# Changing a minibinder against the putative HNH nuclease YajD

The target is the putative HNH nuclease YajD from Lactobacillaceae.

Target sequence: MSYHSKHRQQVHECGEPLCHAIVPISERYCAKHQSQHEAEWQAKKDAYHKSKLARAIKAQQAKQYDQTERDPESVAFYHSKQWQAVRDYVYARDLATCQSCGNVVQDRKIIDHIIPRRLCSPQEALDSANLWTLCYRCHYRKTKLEQIISQQPSGDNKLKHLGKKWWTKVLKEKKQ

Starting binder: QPPSSPSAEEAMDAFYDLALELLELLEDFDEDDEDEDGESPEERLEEAERALSEMDEAWAEFERAMASQ

Structure prediction before any mutation:
């Protein structure tokens, strides 16, 4: 392909206001303005990742991982005979079906604490009324919103007041 | 003229609406999409921060309404 064939391509002006550079129809901007738009987009993404909100979510995710995987009490709880019995009971009670979206759970058995376990007494942590089956997507969405709420003033108190009905509505509904 | 204060139910509905909005906004950030018809990432971040603040306000109104029952 010779470079003269580029002069036979369909062309238009650069999409940037007041720019008159001529570019192939396949390009929206000239090289200068393409670089500027890419830099602006990257700067906006960087600002989000540096935001107070994004950092709070990431910190809470790391904290939850440490509490679940590295805390000896949590490890003992999830390996206990009592937990495994109630987990299996709840899974059967829920017919292996996500109690938020209604889809049959096909991957792993996720039994979620409606009020997070860290906020429960030992009795509440094993109470089947505080447990439900969620699919991976609904569990991920609940965990993310829990992390956000926990960062608010009195966030843990808010979480204790949010029951199954409230969570079902929030997790089931999709953006229109 | 707007009411002087919301009921407990109205305050909880506001908290729900804001939580859903926030969940949606955060999912958009995770997908890293540029949407010519939608808001920029900066605008979405500003909306998310505002929604977070308004959620706390809605909860405060819920508590006030519950205390007056």
């Amino acid at each position: 392909m010779s470079y003269h064939s580029k002069h036979r391509q369909q062309v238009h002006e650069c999409g940037e206001p007041l720019c008159h550079a001529i570019v192939p129809i396949s390009e929206r901007y000239c090289a200068k303005h393409q670089s500027q738009h890419e830099a602006e987009w990257q700067a906006k993404k960087d600002a989000y990742h540096k935001s107070k909100l994004a950092r709070a979510i990431k910190a809470q995710q790391a904290k939850q991982y440490d509490q679940t995987e590295r805390d000896p009490e949590s490890v003992a709880f999830y390996h206990s005979k009592q937990w495994q019995a109630v987990r299996d009971y709840v899974y059967a009670r829920d017919l292996a079906t996500c109690q938020s979206c209604g889809n049959v759970v096909q991957d792993r058995k996720i039994i979620d604490h409606i009020i997070p376990r860290r906020l429960c007494s030992p009795q509440e942590a094993l109470d089947s009324a505080n447990l439900w089956t969620l699919c991976y997507r609904c569990h991920y969405r609940k965990t993310k919103l829990e992390q956000i709420i926990s960062q608010q003033p009195s966030g843990d108190n808010k979480l204790k007041h949010l029951g199954k009905k409230w969570w079902t509505k929030v997790l089931k509904e999709k953006k229109q | 003229q707007p009411p002087s204060s919301p009921s407990a139910e109205e305050a909880m509905d506001a908290f729900y609406d804001l939580a859903l909005e926030l969940l949606e906004l955060l999912e958009d950030f995770d997908e890293d999409d540029e949407d010519e018809d939608g808001e920029s990432p900066e605008e979405r971040l500003e909306e998310a921060e505002r929604a977070l603040s308004e959620m706390d306000e809605a909860w405060a109104e819920f508590e006030r309404a519950m205390a007056s029952q």

All structures and effects on binding here are computed predictions, not measurements.

## 1. L23W+L26F

L23W+L26F in the binder is predicted to weaken binding greatly. In the binder's first helix, Leu23 originally packs against the target's Arg141, and Leu26 against its Leu53, Ile57 and Ile148. Two aromatic rings may crowd this surface, but the variant has no reliable placement to show which is responsible.

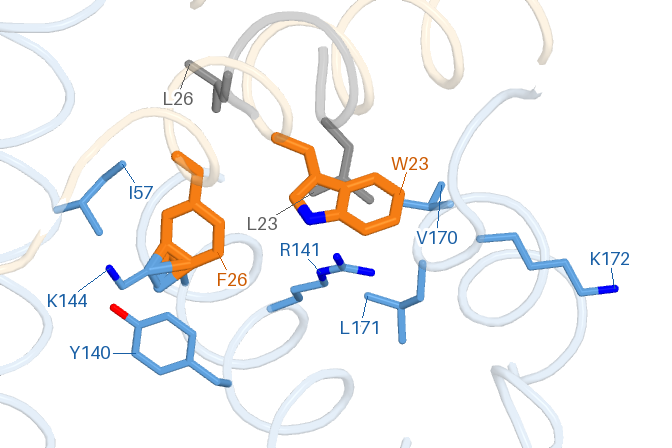
L23W+L26F near target Ile57, Arg141 and Lys144, with old side chains gray, new ones orange and target residues blue. Only one of the repeated predictions is pictured each time, with dashes for its possible hydrogen bonds; the text counts only contacts that most of the models share.

## 2. F29L+E34Y

The F29L+E34Y variant gains predicted affinity and becomes the parent sequence. Leu29, in the first helix, keeps phenylalanine's contact with target Tyr48. In the binder's loop, Glu34 only grazes target Trp41, whereas Tyr34 packs against it, plausibly a better match for an aromatic surface. Binder Glu36 and Asp37 also engage target Arg28, so the gain may have several sources.

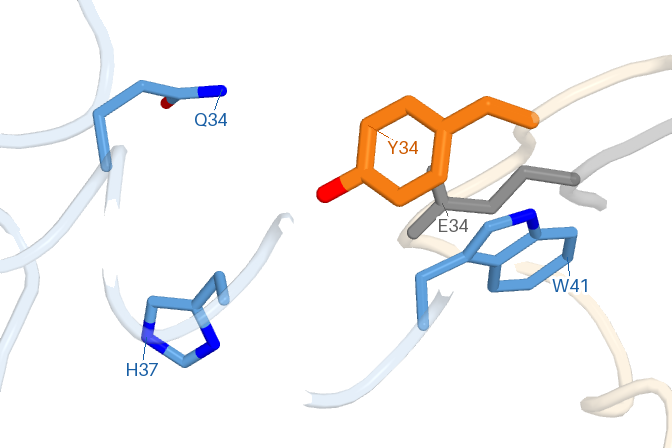
E34Y beside target His37 and Trp41.

## 3. Y34L+W59Y

As a variant of the parent sequence, Y34L+W59Y is a weaker binder in the model and is dropped. Leu34 still meets target Trp41. In the second helix, however, Trp59 spans the target's Lys158, His161 and Leu162, while the smaller Tyr59 reaches only Lys158. That lost coverage is the likelier cause, though the loop also loses hold of target Arg28.

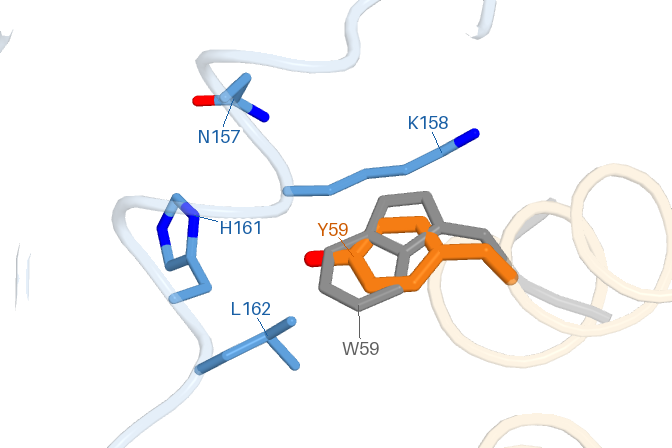
W59Y beside target Lys158, His161 and Leu162.

## 4. L45I+L52N

L45I+L52N in the binder: likely a better binder than the parent sequence, and both changes carry forward. These positions lie in the second helix. Ile45 keeps target Tyr48 but gives up Ser51 and Leu53. Leu52 had packed against target Gln152, with a backbone hydrogen bond; Asn52 hydrogen-bonds to target Gln151 and Gln152 and touches Leu53. Pairing an amide with amides may explain the gain, although neither change is tested alone.

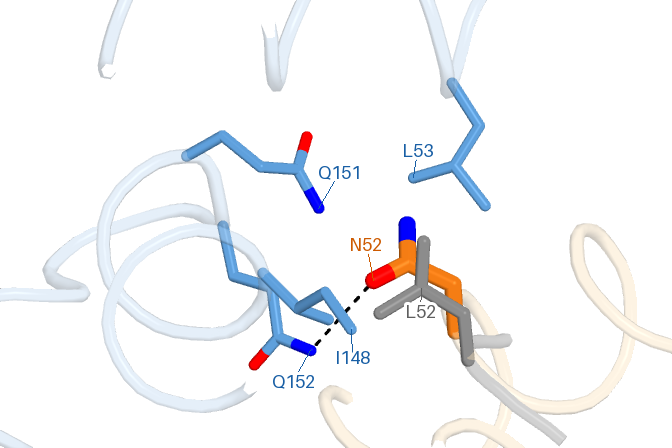
L52N among target Leu53, Gln151 and Gln152.

## 5. Y34H+P41V

Versus the parent sequence, Y34H+P41V is probably an equally good binder, and the parent stays. Binder Tyr34 by now touches target His37, Glu38 and Trp41, while His34 finds no lasting partner. In the second helix, Val41 keeps proline's contact with target Lys44 but loses Trp41 and Lys45. These contacts appear dispensable.

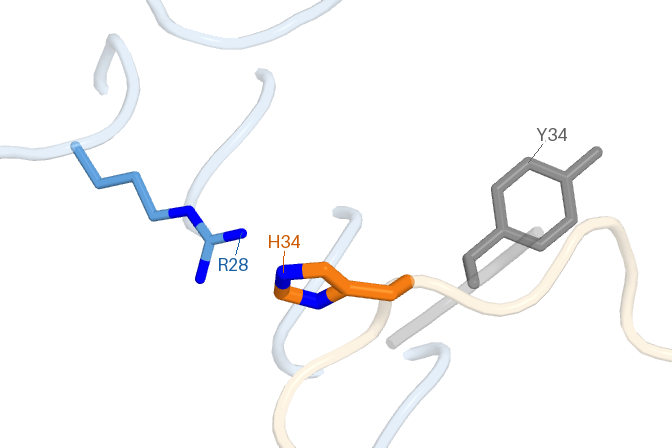
Y34H near target Arg28, with the old binder laid onto the new pose.

## 6. D13E+L29F

With D13E+L29F, the binder is predicted to be about as tight as the parent sequence, which is retained. In the first helix, Glu13 preserves aspartate's salt bridge to target Lys169. Phe29 packs against target Tyr48 as leucine does, and against Lys45 too. Restoring phenylalanine at no apparent cost hints that F29L was not the main source of the earlier gain.

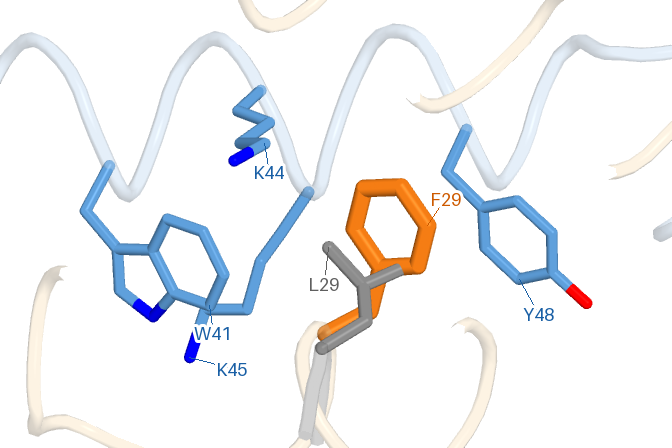
L29F beside target Lys45 and Tyr48.

## 7. E36F+P41V

E36F+P41V leaves predicted binding about as it is and is not adopted. Loop residue Glu36 trades its salt bridge with target Arg28 for phenylalanine packing on Trp41, and Val41 again keeps only target Lys44. Binder Asp35 takes over the bridge to Arg28, suggesting that the acidic loop has interchangeable partners for this charge.

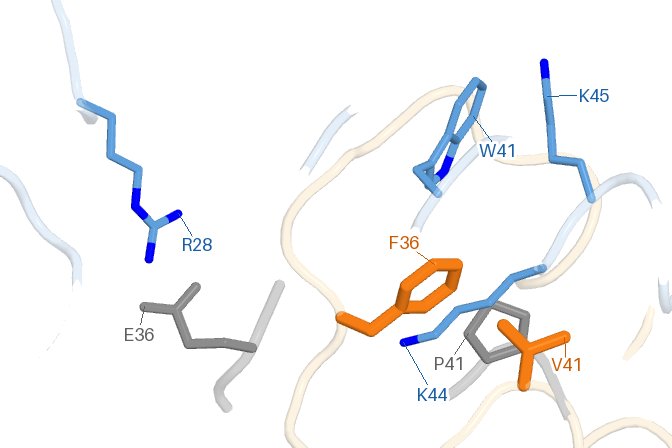
E36F+P41V near target Arg28, Trp41 and Lys44.

## 8. D33Y+D35G

The D33Y+D35G variant roughly keeps its computed affinity, so the parent sequence stands. Both loop aspartates only brush target Trp41. Tyr33 now packs against it, while Gly35 remains marginal. Binder Tyr34 loses target His37, so the added ring may just redistribute contact.

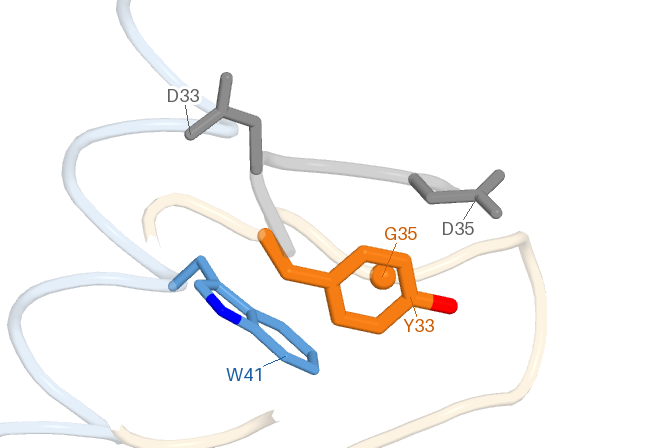
D33Y+D35G beside target Trp41.

## 9. L23Y+E24R

L23Y+E24R is expected to bind about as well as the parent sequence and is set aside. Leu23 lies against target Arg141 and Lys144; Tyr23 adds Leu145, so a ring can fit here. Glu24 has no consistent partner, whereas Arg24 hydrogen-bonds to the backbone of target Lys174 and touches Gln176. Losses may offset these additions, including the salt bridge from binder Glu27 to target Arg141.

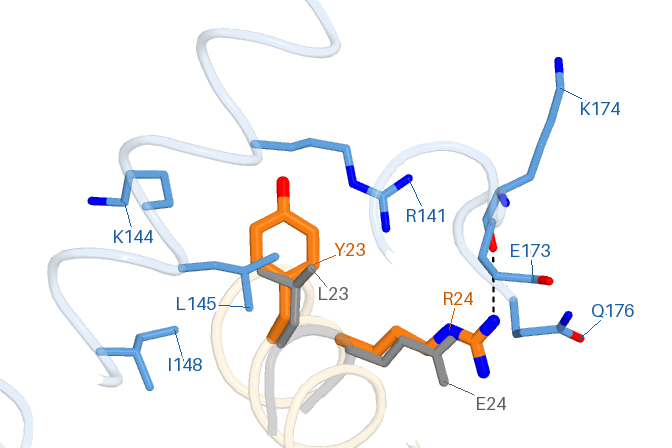
L23Y+E24R near target Arg141, Lys144, Leu145, Lys174 and Gln176.

## 10. L23D+D56V

L23D+D56V in the binder: likely a far poorer binder, and it is discarded. The model cannot place it with confidence. Asp23 removes a nonpolar side chain that rested on target Arg141 and Lys144, whose long hydrocarbon stems may need packing more than an opposite charge. In the second helix, Val56 cannot make the salt bridge from Asp56 to target Lys158. Either loss could be responsible.

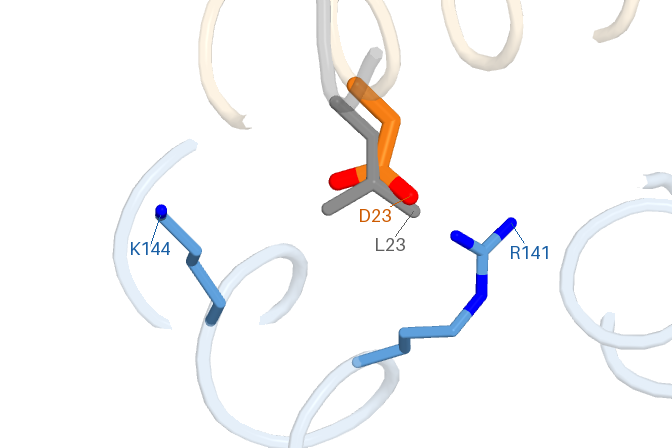
L23D near target Arg141 and Lys144, with the variant laid onto the earlier design's pose.

## 11. L26V+D30E

Versus the parent sequence, L26V+D30E is probably the stronger binder, and it becomes the new parent. In the first helix, Leu26 touches target Tyr48 and Ile148; the smaller Val26 sits against Ile57, Lys144 and Ile148. Glu30 keeps aspartate's salt bridge to target Lys144 and, being longer, also packs on Tyr48. Together they may seat the helix more snugly, as binder Leu23 now reaches target Leu145.

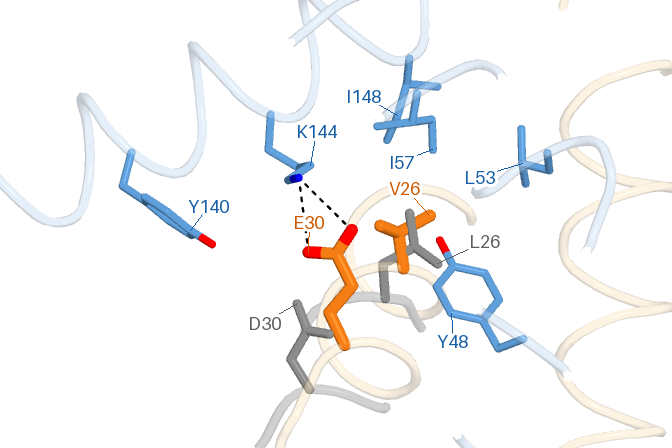
L26V+D30E among target Tyr48, Ile57, Lys144 and Ile148.

## 12. E30W+W59T

E30W+W59T yields a much looser binder in the prediction and is not kept. Trp30 puts an uncharged, bulky ring where glutamate paired with target Lys144. Thr59 is probably too short to cover target Lys158, His161 and Leu162 as tryptophan did. No dependable pose emerges, but this fits the earlier decline when Trp59 was replaced.

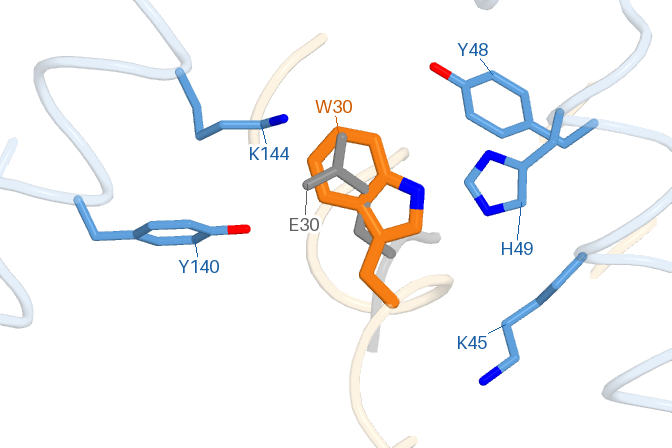
E30W near target Tyr48, Tyr140 and Lys144.

## 13. Y16G+Y34Q

Y16G+Y34Q has little predicted effect on binding, and the parent sequence remains. In the first helix, Tyr16 packs on target Trp166, Lys169 and Val170 and hydrogen-bonds to Glu173; glycine gives up nearly all of this. Gln34 keeps target Trp41 but loses His37. Binder Asp13 gains a salt bridge to target Lys169, yet the contacts do not really explain such tolerance.

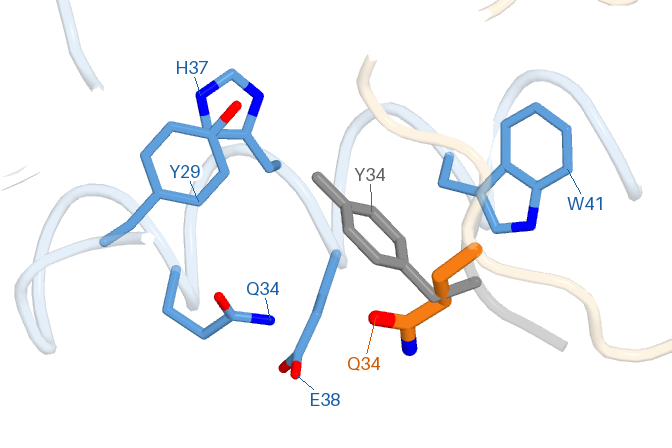
Y34Q beside target His37 and Trp41.

## 14. A48Y+E63H

The A48Y+E63H variant loses predicted affinity and is dropped. In the second helix, binder Ala48 hardly reaches target Leu53, while tyrosine packs on Leu53 and Ile148. His63 loses glutamate's faint contact with target Asn157. The new ring may displace the first helix, since binder Met12, Phe15 and Leu23 each lose some packing.

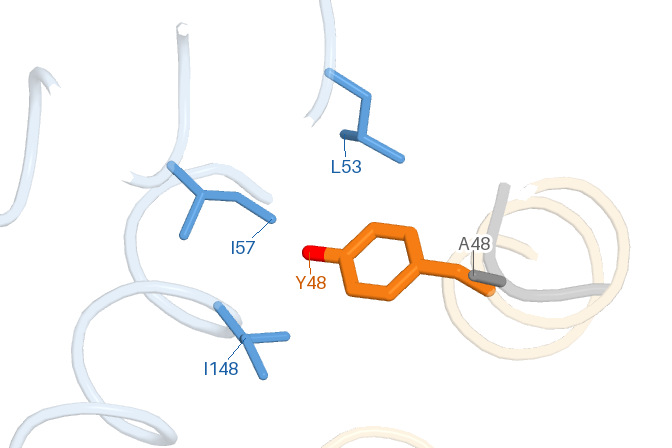
A48Y beside target Leu53, Ile57 and Ile148.

## 15. L20Y+Y34W

L20Y+Y34W is modelled as about equally effective and is not adopted. In the first helix, Tyr20 retains leucine's contact with target Val170 and swaps Glu173 packing for a hydrogen bond to the Lys174 backbone. In the loop, Trp34 meets target Lys44 instead of His37 and Trp41. The larger rings seem to exchange contacts without net benefit.

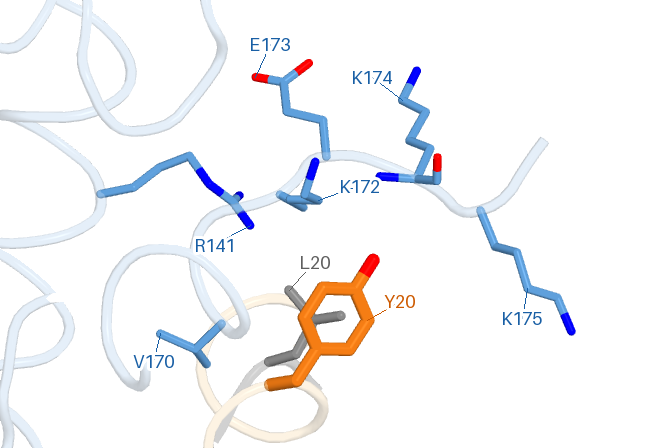
L20Y near target Val170, Glu173 and Lys174.

## What this target wants from a binder

The best design comes from variant 11 and carries L26V+F29L+D30E+E34Y+L45I+L52N. It is predicted to bind far better than the starting binder, with a confidently modelled interface.

Final binder: QPPSSPSAEEAMDAFYDLALELLELVEDLEEDDYDEDGESPEERIEEAERANSEMDEAWAEFERAMASQ

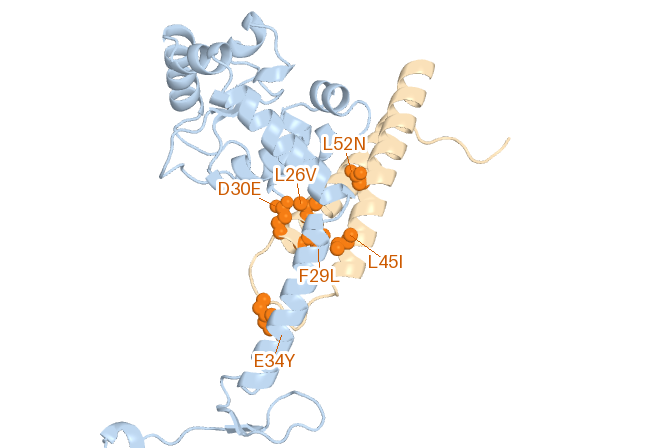
The final complex, target pale blue and binder pale orange, with side chains that differ from the start as orange spheres.

The predictions favor a nonpolar face on the binder's first helix. Met12, Phe15 and Ala19, never varied here, cover target Trp166 and its neighbors. Leucine or tyrosine at binder position 23 lies on the target's Arg141 and Lys144, and a compact valine at 26 fits beside its Ile57 and Ile148. Glutamate at binder position 30 supplies both a charge for target Lys144 and packing for Tyr48.

On the second helix, the favored pattern is Ile45 against target Tyr48, Asn52 for the target's glutamines, Asp56 for its Lys158, and Trp59 across its Lys158, His161 and Leu162. The loop is more forgiving: Tyr34 arrives with a gain, but histidine, glutamine and tryptophan also appear in variants that hold level.

Because every change comes in a pair, the warnings are inferences. The predictions argue against shrinking binder Trp59, placing large rings at binder positions 26, 30 or 48, and combining an acid at 23 with the loss of Asp56.